Researcher: A methionine on a helix of the head-tail joining protein, our target, sits among several side chains of the starting antibody Fv.

The target sequence is: MTTQKPNNTNDRLTQRELIDKAFTYLNAFKRHRALAHIKRNERDYEKANYHEMRAYQTFDSLELSLRAIQRGQRDLDGGDE

The starting heavy and light chains are: VH: QVQLQESGPGLVAPSQSLSITCTVSGFSITGKVLNWVRQPPGKGLEWLGMIASDRVKSYNSALKSRLSISKDNSKSQVFLKMNSLHTDDTARYYCARLQLFSNHYWGQGTTLTVSS VL: DIVLTQSPASLSASVGETVTITCRASGNVDGELAWYQQKQGKSPQLLVYYASSLADGVPSRFSGSGSGTQYSLKINSLQPDDFGSYYCQHTGSMSYTFGGGTKLEIK

Computed backbone of the complex, before any changes:
Amino acid sequence: MTTQKPNNTNDRLTQRELIDKAFTYLNAFKRHRALAHIKRNERDYEKANYHEMRAYQTFDSLELSLRAIQRGQRDLDGGDE
Amino acid sequence: QVQLQESGPGLVAPSQSLSITCTVSGFSITGKVLNWVRQPPGKGLEWLGMIASDRVKSYNSALKSRLSISKDNSKSQVFLKMNSLHTDDTARYYCARLQLFSNHYWGQGTTLTVSS
Amino acid sequence: DIVLTQSPASLSASVGETVTITCRASGNVDGELAWYQQKQGKSPQLLVYYASSLADGVPSRFSGSGSGTQYSLKINSLQPDDFGSYYCQHTGSMSYTFGGGTKLEIK
């Protein structure tokens, strides 16, 4: 059985960089959700659908960034306490 | 650990229909975008479509009339159906989680041969 | 849909050389373009997203550049592990089109 892992041979983003990425993704998610709602009310379903897809994708990236931050914080706290 | 595993019929006659299932473990597919990509032997990658939900999905425009993608969140499965198969549809079919900003997860793919 | 034309379709190069692969889009993709590496018999691996951002763990000898309709992937100081196929992909719409690929072979 083969599990697919991320293509990552050097995974050393700092906590600061991870936090910055998370806020970038959060802001993008909020913007896309708002635009999807607006475009659907305007009956522009092509653009509404585009923004809904982007909202799903940015939320997915946000979740991954938050999990990476959580793992890094446990490492800084010594992990075994 | 994340795993995407495709399963399909392997060999199908022309004009018949294809059904391939992608079974996902290691993350919940609810609210996630899943993609289908194929690669004919010795040729390049061809994106087939993606799905976030029943309402939010998209297909390769050249193949759209023959494709259907669906997913069952409770079974952690994504489905690809393709009608009216040609020998040109012979390829390895992958499901994948293709994220915009970070690393991707790909299945190993399953080979479909369309042969009379 | 946007059509992506990669060039060259194939090239041969030696370890230590620098190579550049190009991707031309049929319309403006506004920097929403990714690059992938695929080694024989393996699934594709992401190298670059948003035209110039390196994916986690990708060596800095890879770099992406470009804007509008013209994009490039540059590989400095080729290593043996870099030989394989490379694909560009448009990621900025509801259609995730791939380029036709570039096969990079050892000379």

How should I read the comparisons?

Modeller: Every structure and outcome here is predicted rather than measured. Each design is compared with the template, the best design so far. Binder residues are marked heavy or light, and numbering is sequential along each chain, not an antibody scheme.

Researcher: What does heavy V56→N + light T91→E + light G92→L do?

Modeller: It ranks far worse. In the template, heavy V56 in CDR-H2 rests against target E52, M53 and Y56, while light T91 in CDR-L3 makes a backbone hydrogen bond to target R54. Polar asparagine may suit the valine's patch poorly, but no reliable pose emerges to separate the changes.

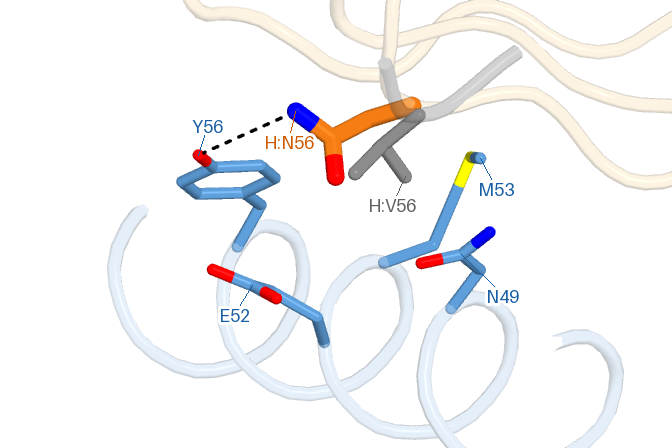
Heavy V56→N is shown near target N49, E52, M53 and Y56, with the old side chain gray, the new orange and target residues blue. Here and below, any dashes link polar atoms that lie close in one sampled model; the discussion ignores those that don't recur across predictions.

Researcher: And heavy A52→L + heavy L100→G + light S93→M?

Modeller: Predicted affinity is lower. Heavy L52 adds contact with target E52, but glycine in CDR-H3 gives up heavy L100's packing against target R54 and Q57. The binder shifts, losing a salt bridge to target E63 and a hydrogen bond to target D60.

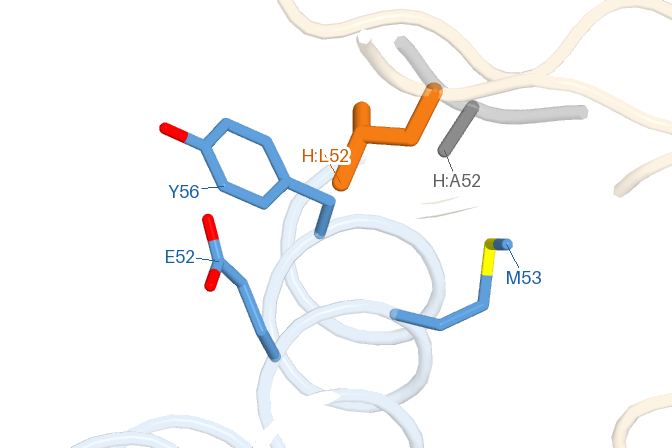
Heavy A52→L is shown with target E52, M53 and Y56.

Researcher: What about heavy R55→Y + heavy Y105→F + light D56→Q?

Modeller: It ranks about level. Removing heavy R55 sacrifices a salt bridge to target E52 but also relieves repulsion with target R40, effects that may cancel. Light Q56 meets target D11, and heavy position 105 stays unengaged.

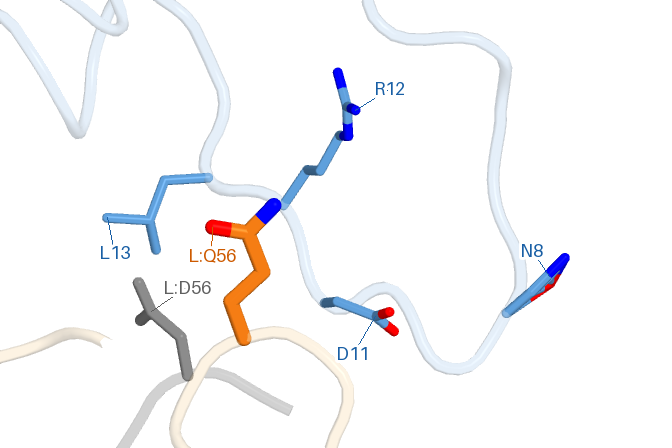
Light D56→Q is shown with target N8, D11, R12 and L13.

Researcher: How does heavy G31→H + heavy V33→I fare?

Modeller: Predicted affinity hardly moves. Both CDR-H1 side chains gain packing against target Y56, perhaps offset by lost polar bonds to target D60 and E63 as the pose shifts.

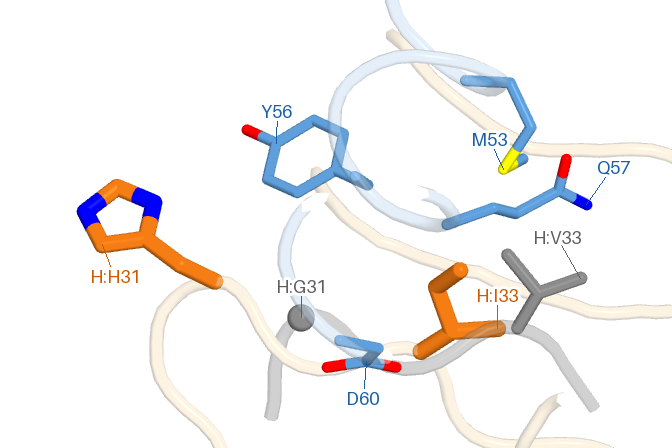
Heavy V33→I + heavy G31→H is shown with target M53, Y56, Q57 and D60.

Researcher: And heavy V33→M + heavy Y105→D?

Modeller: The pair is computed to be unfavorable. Heavy V33 lies against target M53 and Q57, whereas heavy Y105 has no stable contact. Methionine may be too long there, but without a dependable pose that is conjecture.

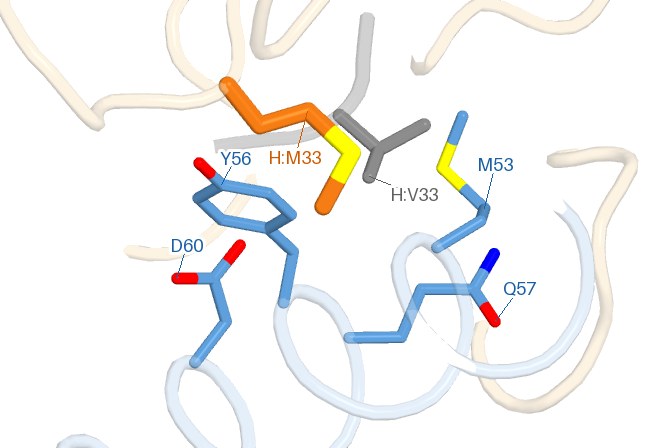
Heavy V33→M is shown with target M53, Y56, Q57 and D60.

Researcher: What does light E32→F do alone?

Modeller: The ranking is essentially unchanged. This CDR-L1 position loses its salt bridge to target R54, and phenylalanine finds no lasting partner in the shifted pose, suggesting that the bridge is dispensable.

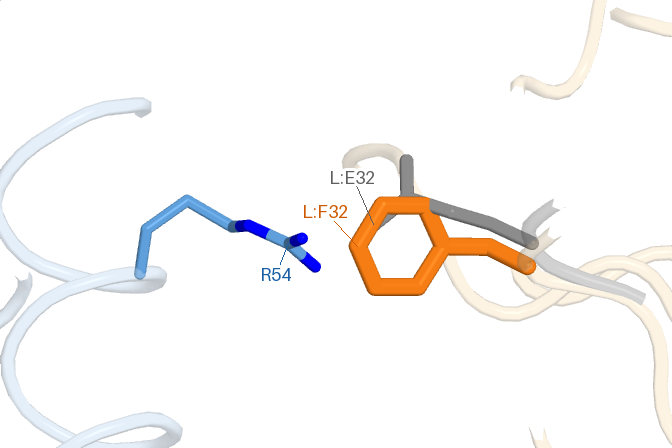
Light E32→F is shown with target R54, the old binder laid onto the new pose.

Researcher: And heavy K32→Y + heavy V56→N + heavy F101→L?

Modeller: It is predicted to bind far more weakly. The changes remove the lysine paired with target E63, the valine on target M53 and the ring against target Y25 and S61. No trustworthy pose shows which matters most.

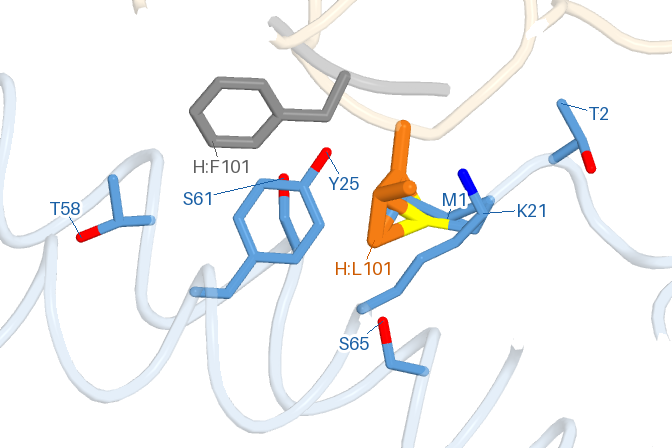
Heavy F101→L is shown near target K21, Y25, T58 and S61.

Researcher: What about heavy S53→D + light G31→K + light T91→S?

Modeller: It is a predicted gain and replaces the starting design as the template. Where serine only grazes target Y56, heavy D53 packs against it and forms a hydrogen bond, plausibly because carboxylate is a good acceptor for tyrosine's hydroxyl. Light S91 keeps the backbone bond to target R54, and light K31 has no stable contact. As the pose shifts, heavy K57 gains a backbone hydrogen bond to target N49 and heavy R55 loses its salt bridge. No single change can take the credit.

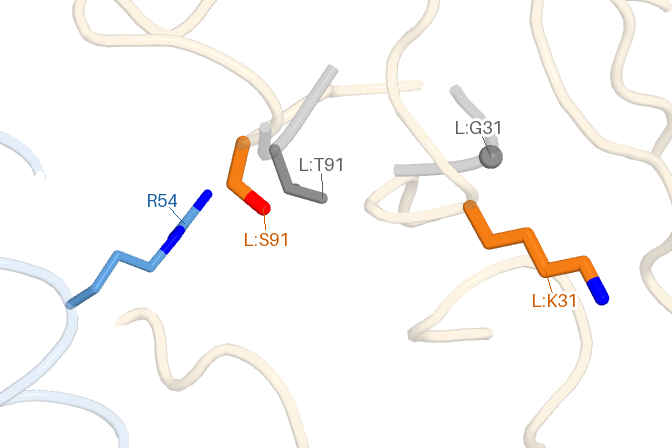
Light T91→S + light G31→K is shown with target R54.

Researcher: How does heavy K32→N + heavy A52→T compare?

Modeller: It ranks far worse, with no reliable pose. Neutral asparagine cannot keep lysine's salt bridge to target E63, and branched threonine may crowd the spot where alanine meets target M53 and Y56.

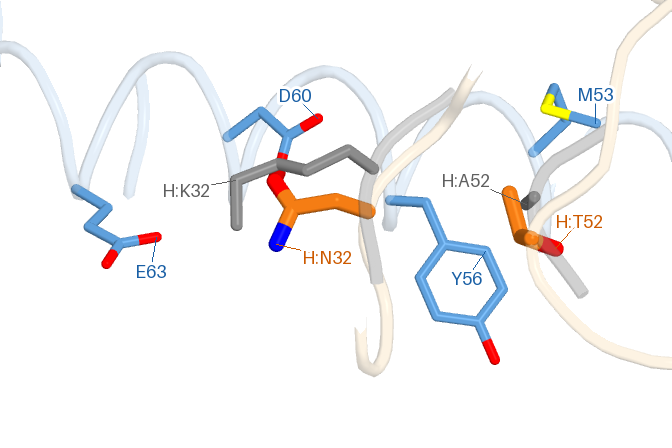
Heavy A52→T + heavy K32→N is shown with target M53, Y56, D60 and E63.

Researcher: And heavy G31→R + light S91→G?

Modeller: That is a large predicted loss. Heavy R31 reaches target Y56, and the backbone bond to target R54 passes from light position 91 to light G92. The cost may lie elsewhere, since the heavy chain loses packing against target R54 and Q57 and its bond to target N49.

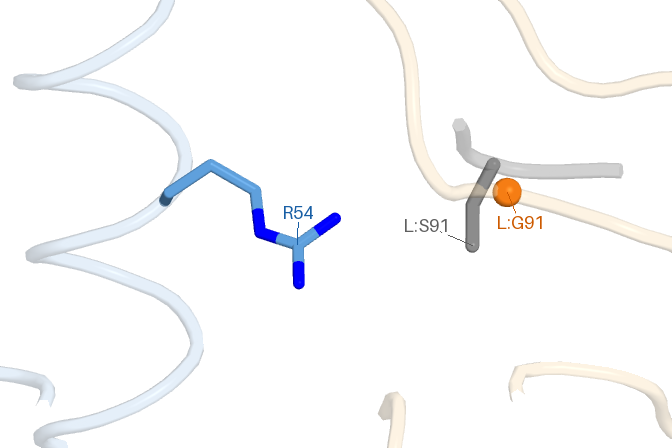
Light S91→G is shown with target R54.

Researcher: What does light A55→T do?

Modeller: Predicted affinity stays about the same. Neither side chain at this CDR-L2 position consistently touches the target, and the template keeps alanine.

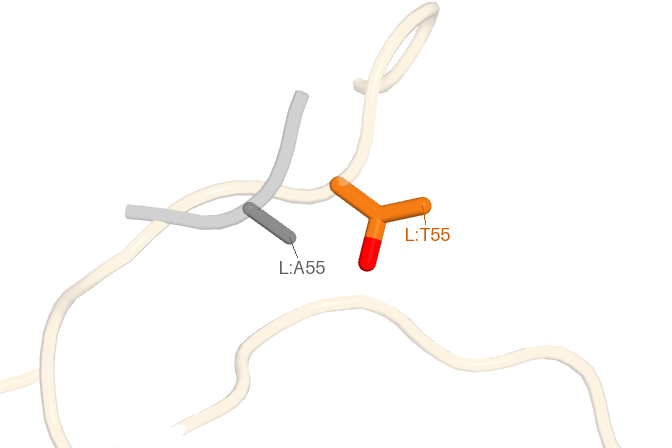
Light A55→T is shown, with no target residue close enough to draw.

Researcher: What about heavy G31→K + heavy R55→Y + heavy F101→M?

Modeller: Predicted affinity is much lower. Heavy K31 meets target Y56, heavy Y55 only brushes target N49, and heavy M101 spreads beyond target Y25 to K21, S61, L64 and S65. The binder shifts and loses packing on target R54 and Q57, which may outweigh the new contacts.

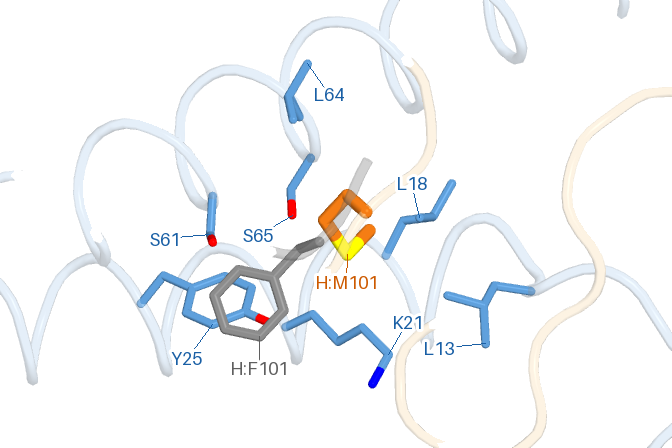
Heavy F101→M is shown with target K21, Y25, S61, L64 and S65, the old binder laid onto the new pose.

Researcher: And heavy S58→M + light S93→G?

Modeller: The pair ranks better and is carried forward. Heavy M58 in CDR-H2 settles against target M53, which serine scarcely reaches, and a longer nonpolar side chain plausibly buries it better. Light G93 stays at the fringe, near target Y50. Heavy V33 gains target Y56 while heavy Q99 loses its bond to target D60, and either change could be responsible.

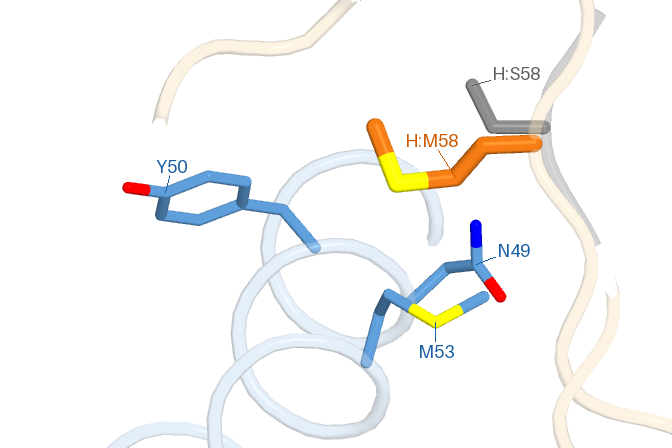
Heavy S58→M is shown with target N49, Y50 and M53.

Researcher: How does heavy N103→L fare?

Modeller: It is predicted to bind more tightly and becomes the template. Neither residue at this CDR-H3 position holds a target contact, so the effect seems indirect, perhaps through loop shape. In the shifted pose, heavy K32 regains target D60, heavy L98 meets target Q57 and heavy L100 meets target L64, while heavy F101 leaves target L13 and K21.

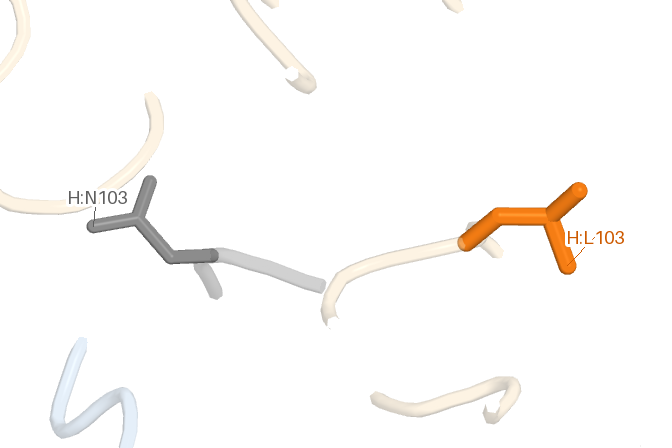
Heavy N103→L is shown with the old binder laid onto the new pose and no target residue close enough to draw.

Researcher: What about heavy V56→P + heavy R97→L + heavy F101→M?

Modeller: It is computed to be unfavorable. Proline keeps valine's contacts and adds target N49, but heavy L97 loses the salt bridge to target D60, and heavy M101 lacks phenylalanine's contact with target R54. The missing charge pair is one plausible cause.

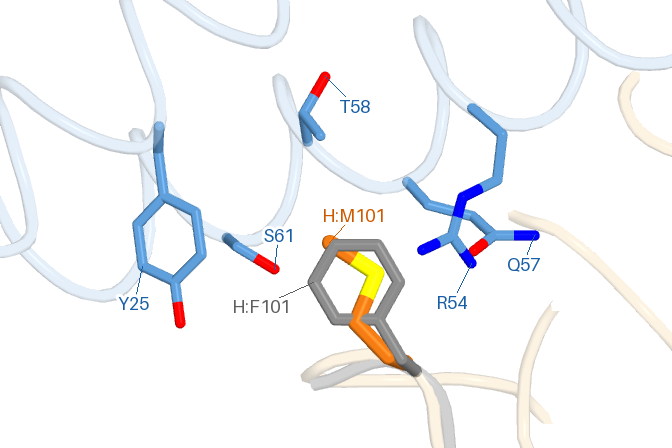
Heavy F101→M is shown with target Y25, R54, Q57, T58 and S61.

Researcher: And light Y49→F + light D56→S + light Y96→E?

Modeller: It ranks level with the template. Light positions 49 and 56 trade contacts around target T9 for target D77, to which serine hydrogen bonds. That may compensate for light E96 losing tyrosine's hydrogen bond to target Q57.

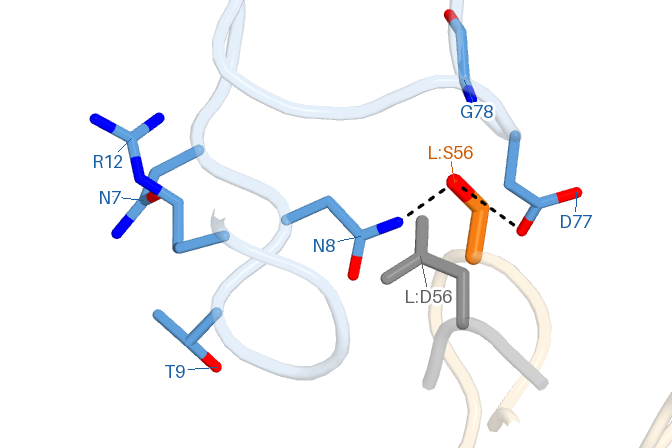
Light D56→S is shown with target N8, T9, D77 and G78.

Researcher: What does light D56→Y do alone?

Modeller: There is no clear predicted gain or loss. The pose shifts, and tyrosine lies against target D75, D77 and G78 instead of N8 and T9, so this position appears tolerant.

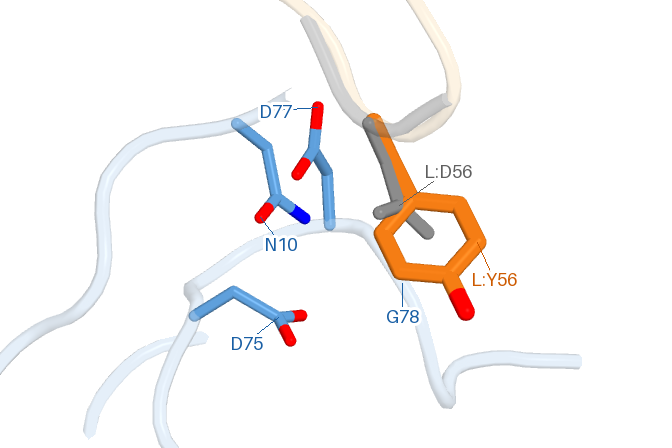
Light D56→Y is shown with target N10, D75, D77 and G78, the old binder laid onto the new pose.

Researcher: And heavy A52→V?

Modeller: It is predicted to bind more weakly. Valine still touches target M53 and Y56, but heavy D53 and V56 both lose their hold on that tyrosine. Extra bulk probably displaces them, which fits the losses in designs carrying leucine or threonine here.

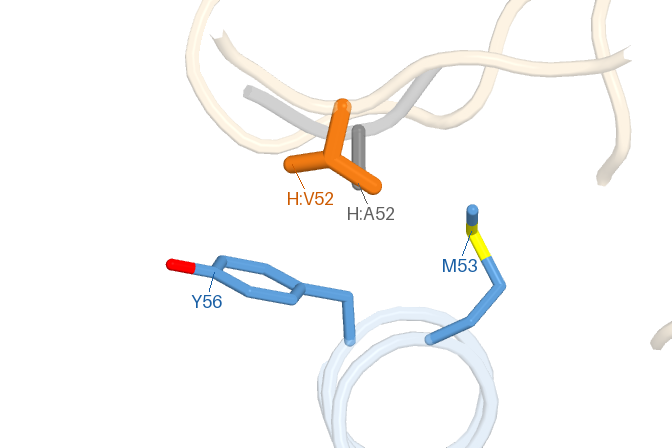
Heavy A52→V is shown with target M53 and Y56.

Researcher: Which design is best overall?

Modeller: The one carrying heavy S53→D + heavy S58→M + heavy N103→L + light G31→K + light T91→S + light S93→G. It ranks far better than the start, with a confidently predicted interface.

Its sequence is: VH: QVQLQESGPGLVAPSQSLSITCTVSGFSITGKVLNWVRQPPGKGLEWLGMIADDRVKMYNSALKSRLSISKDNSKSQVFLKMNSLHTDDTARYYCARLQLFSLHYWGQGTTLTVSS VL: DIVLTQSPASLSASVGETVTITCRASGNVDKELAWYQQKQGKSPQLLVYYASSLADGVPSRFSGSGSGTQYSLKINSLQPDDFGSYYCQHSGGMSYTFGGGTKLEIK

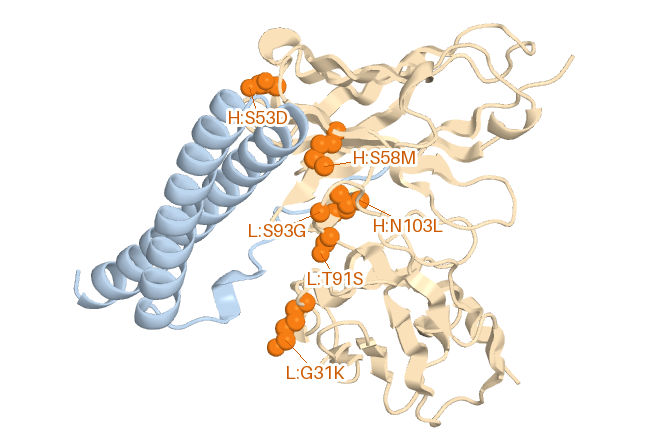
The final complex is shown with the target pale blue, the binder pale orange and side chains that differ from the start as orange spheres.

Researcher: What does this target want from a binder?

Modeller: The predictions favor a nonpolar cradle for target M53, built from heavy V33, M50, A52, V56 and M58, with a hydrogen bond acceptor at heavy 53 for target Y56. They favor positive side chains at heavy 32 and 97 facing target E63 and D60, an aromatic ring at heavy 101 against target Y25, and leucine at heavy 100 and 103. The final model also lays the target's N-terminal loop against heavy V2, Q3 and Y105, while light 32, 55 and 56 tolerate the substitutions tried.

They disfavor enlarging heavy A52. Less certainly, because those changes come in combinations, they also disfavor asparagine at heavy 56, long positive side chains at heavy 31, and removing the charges at heavy 32 and 97 or the ring at heavy 101.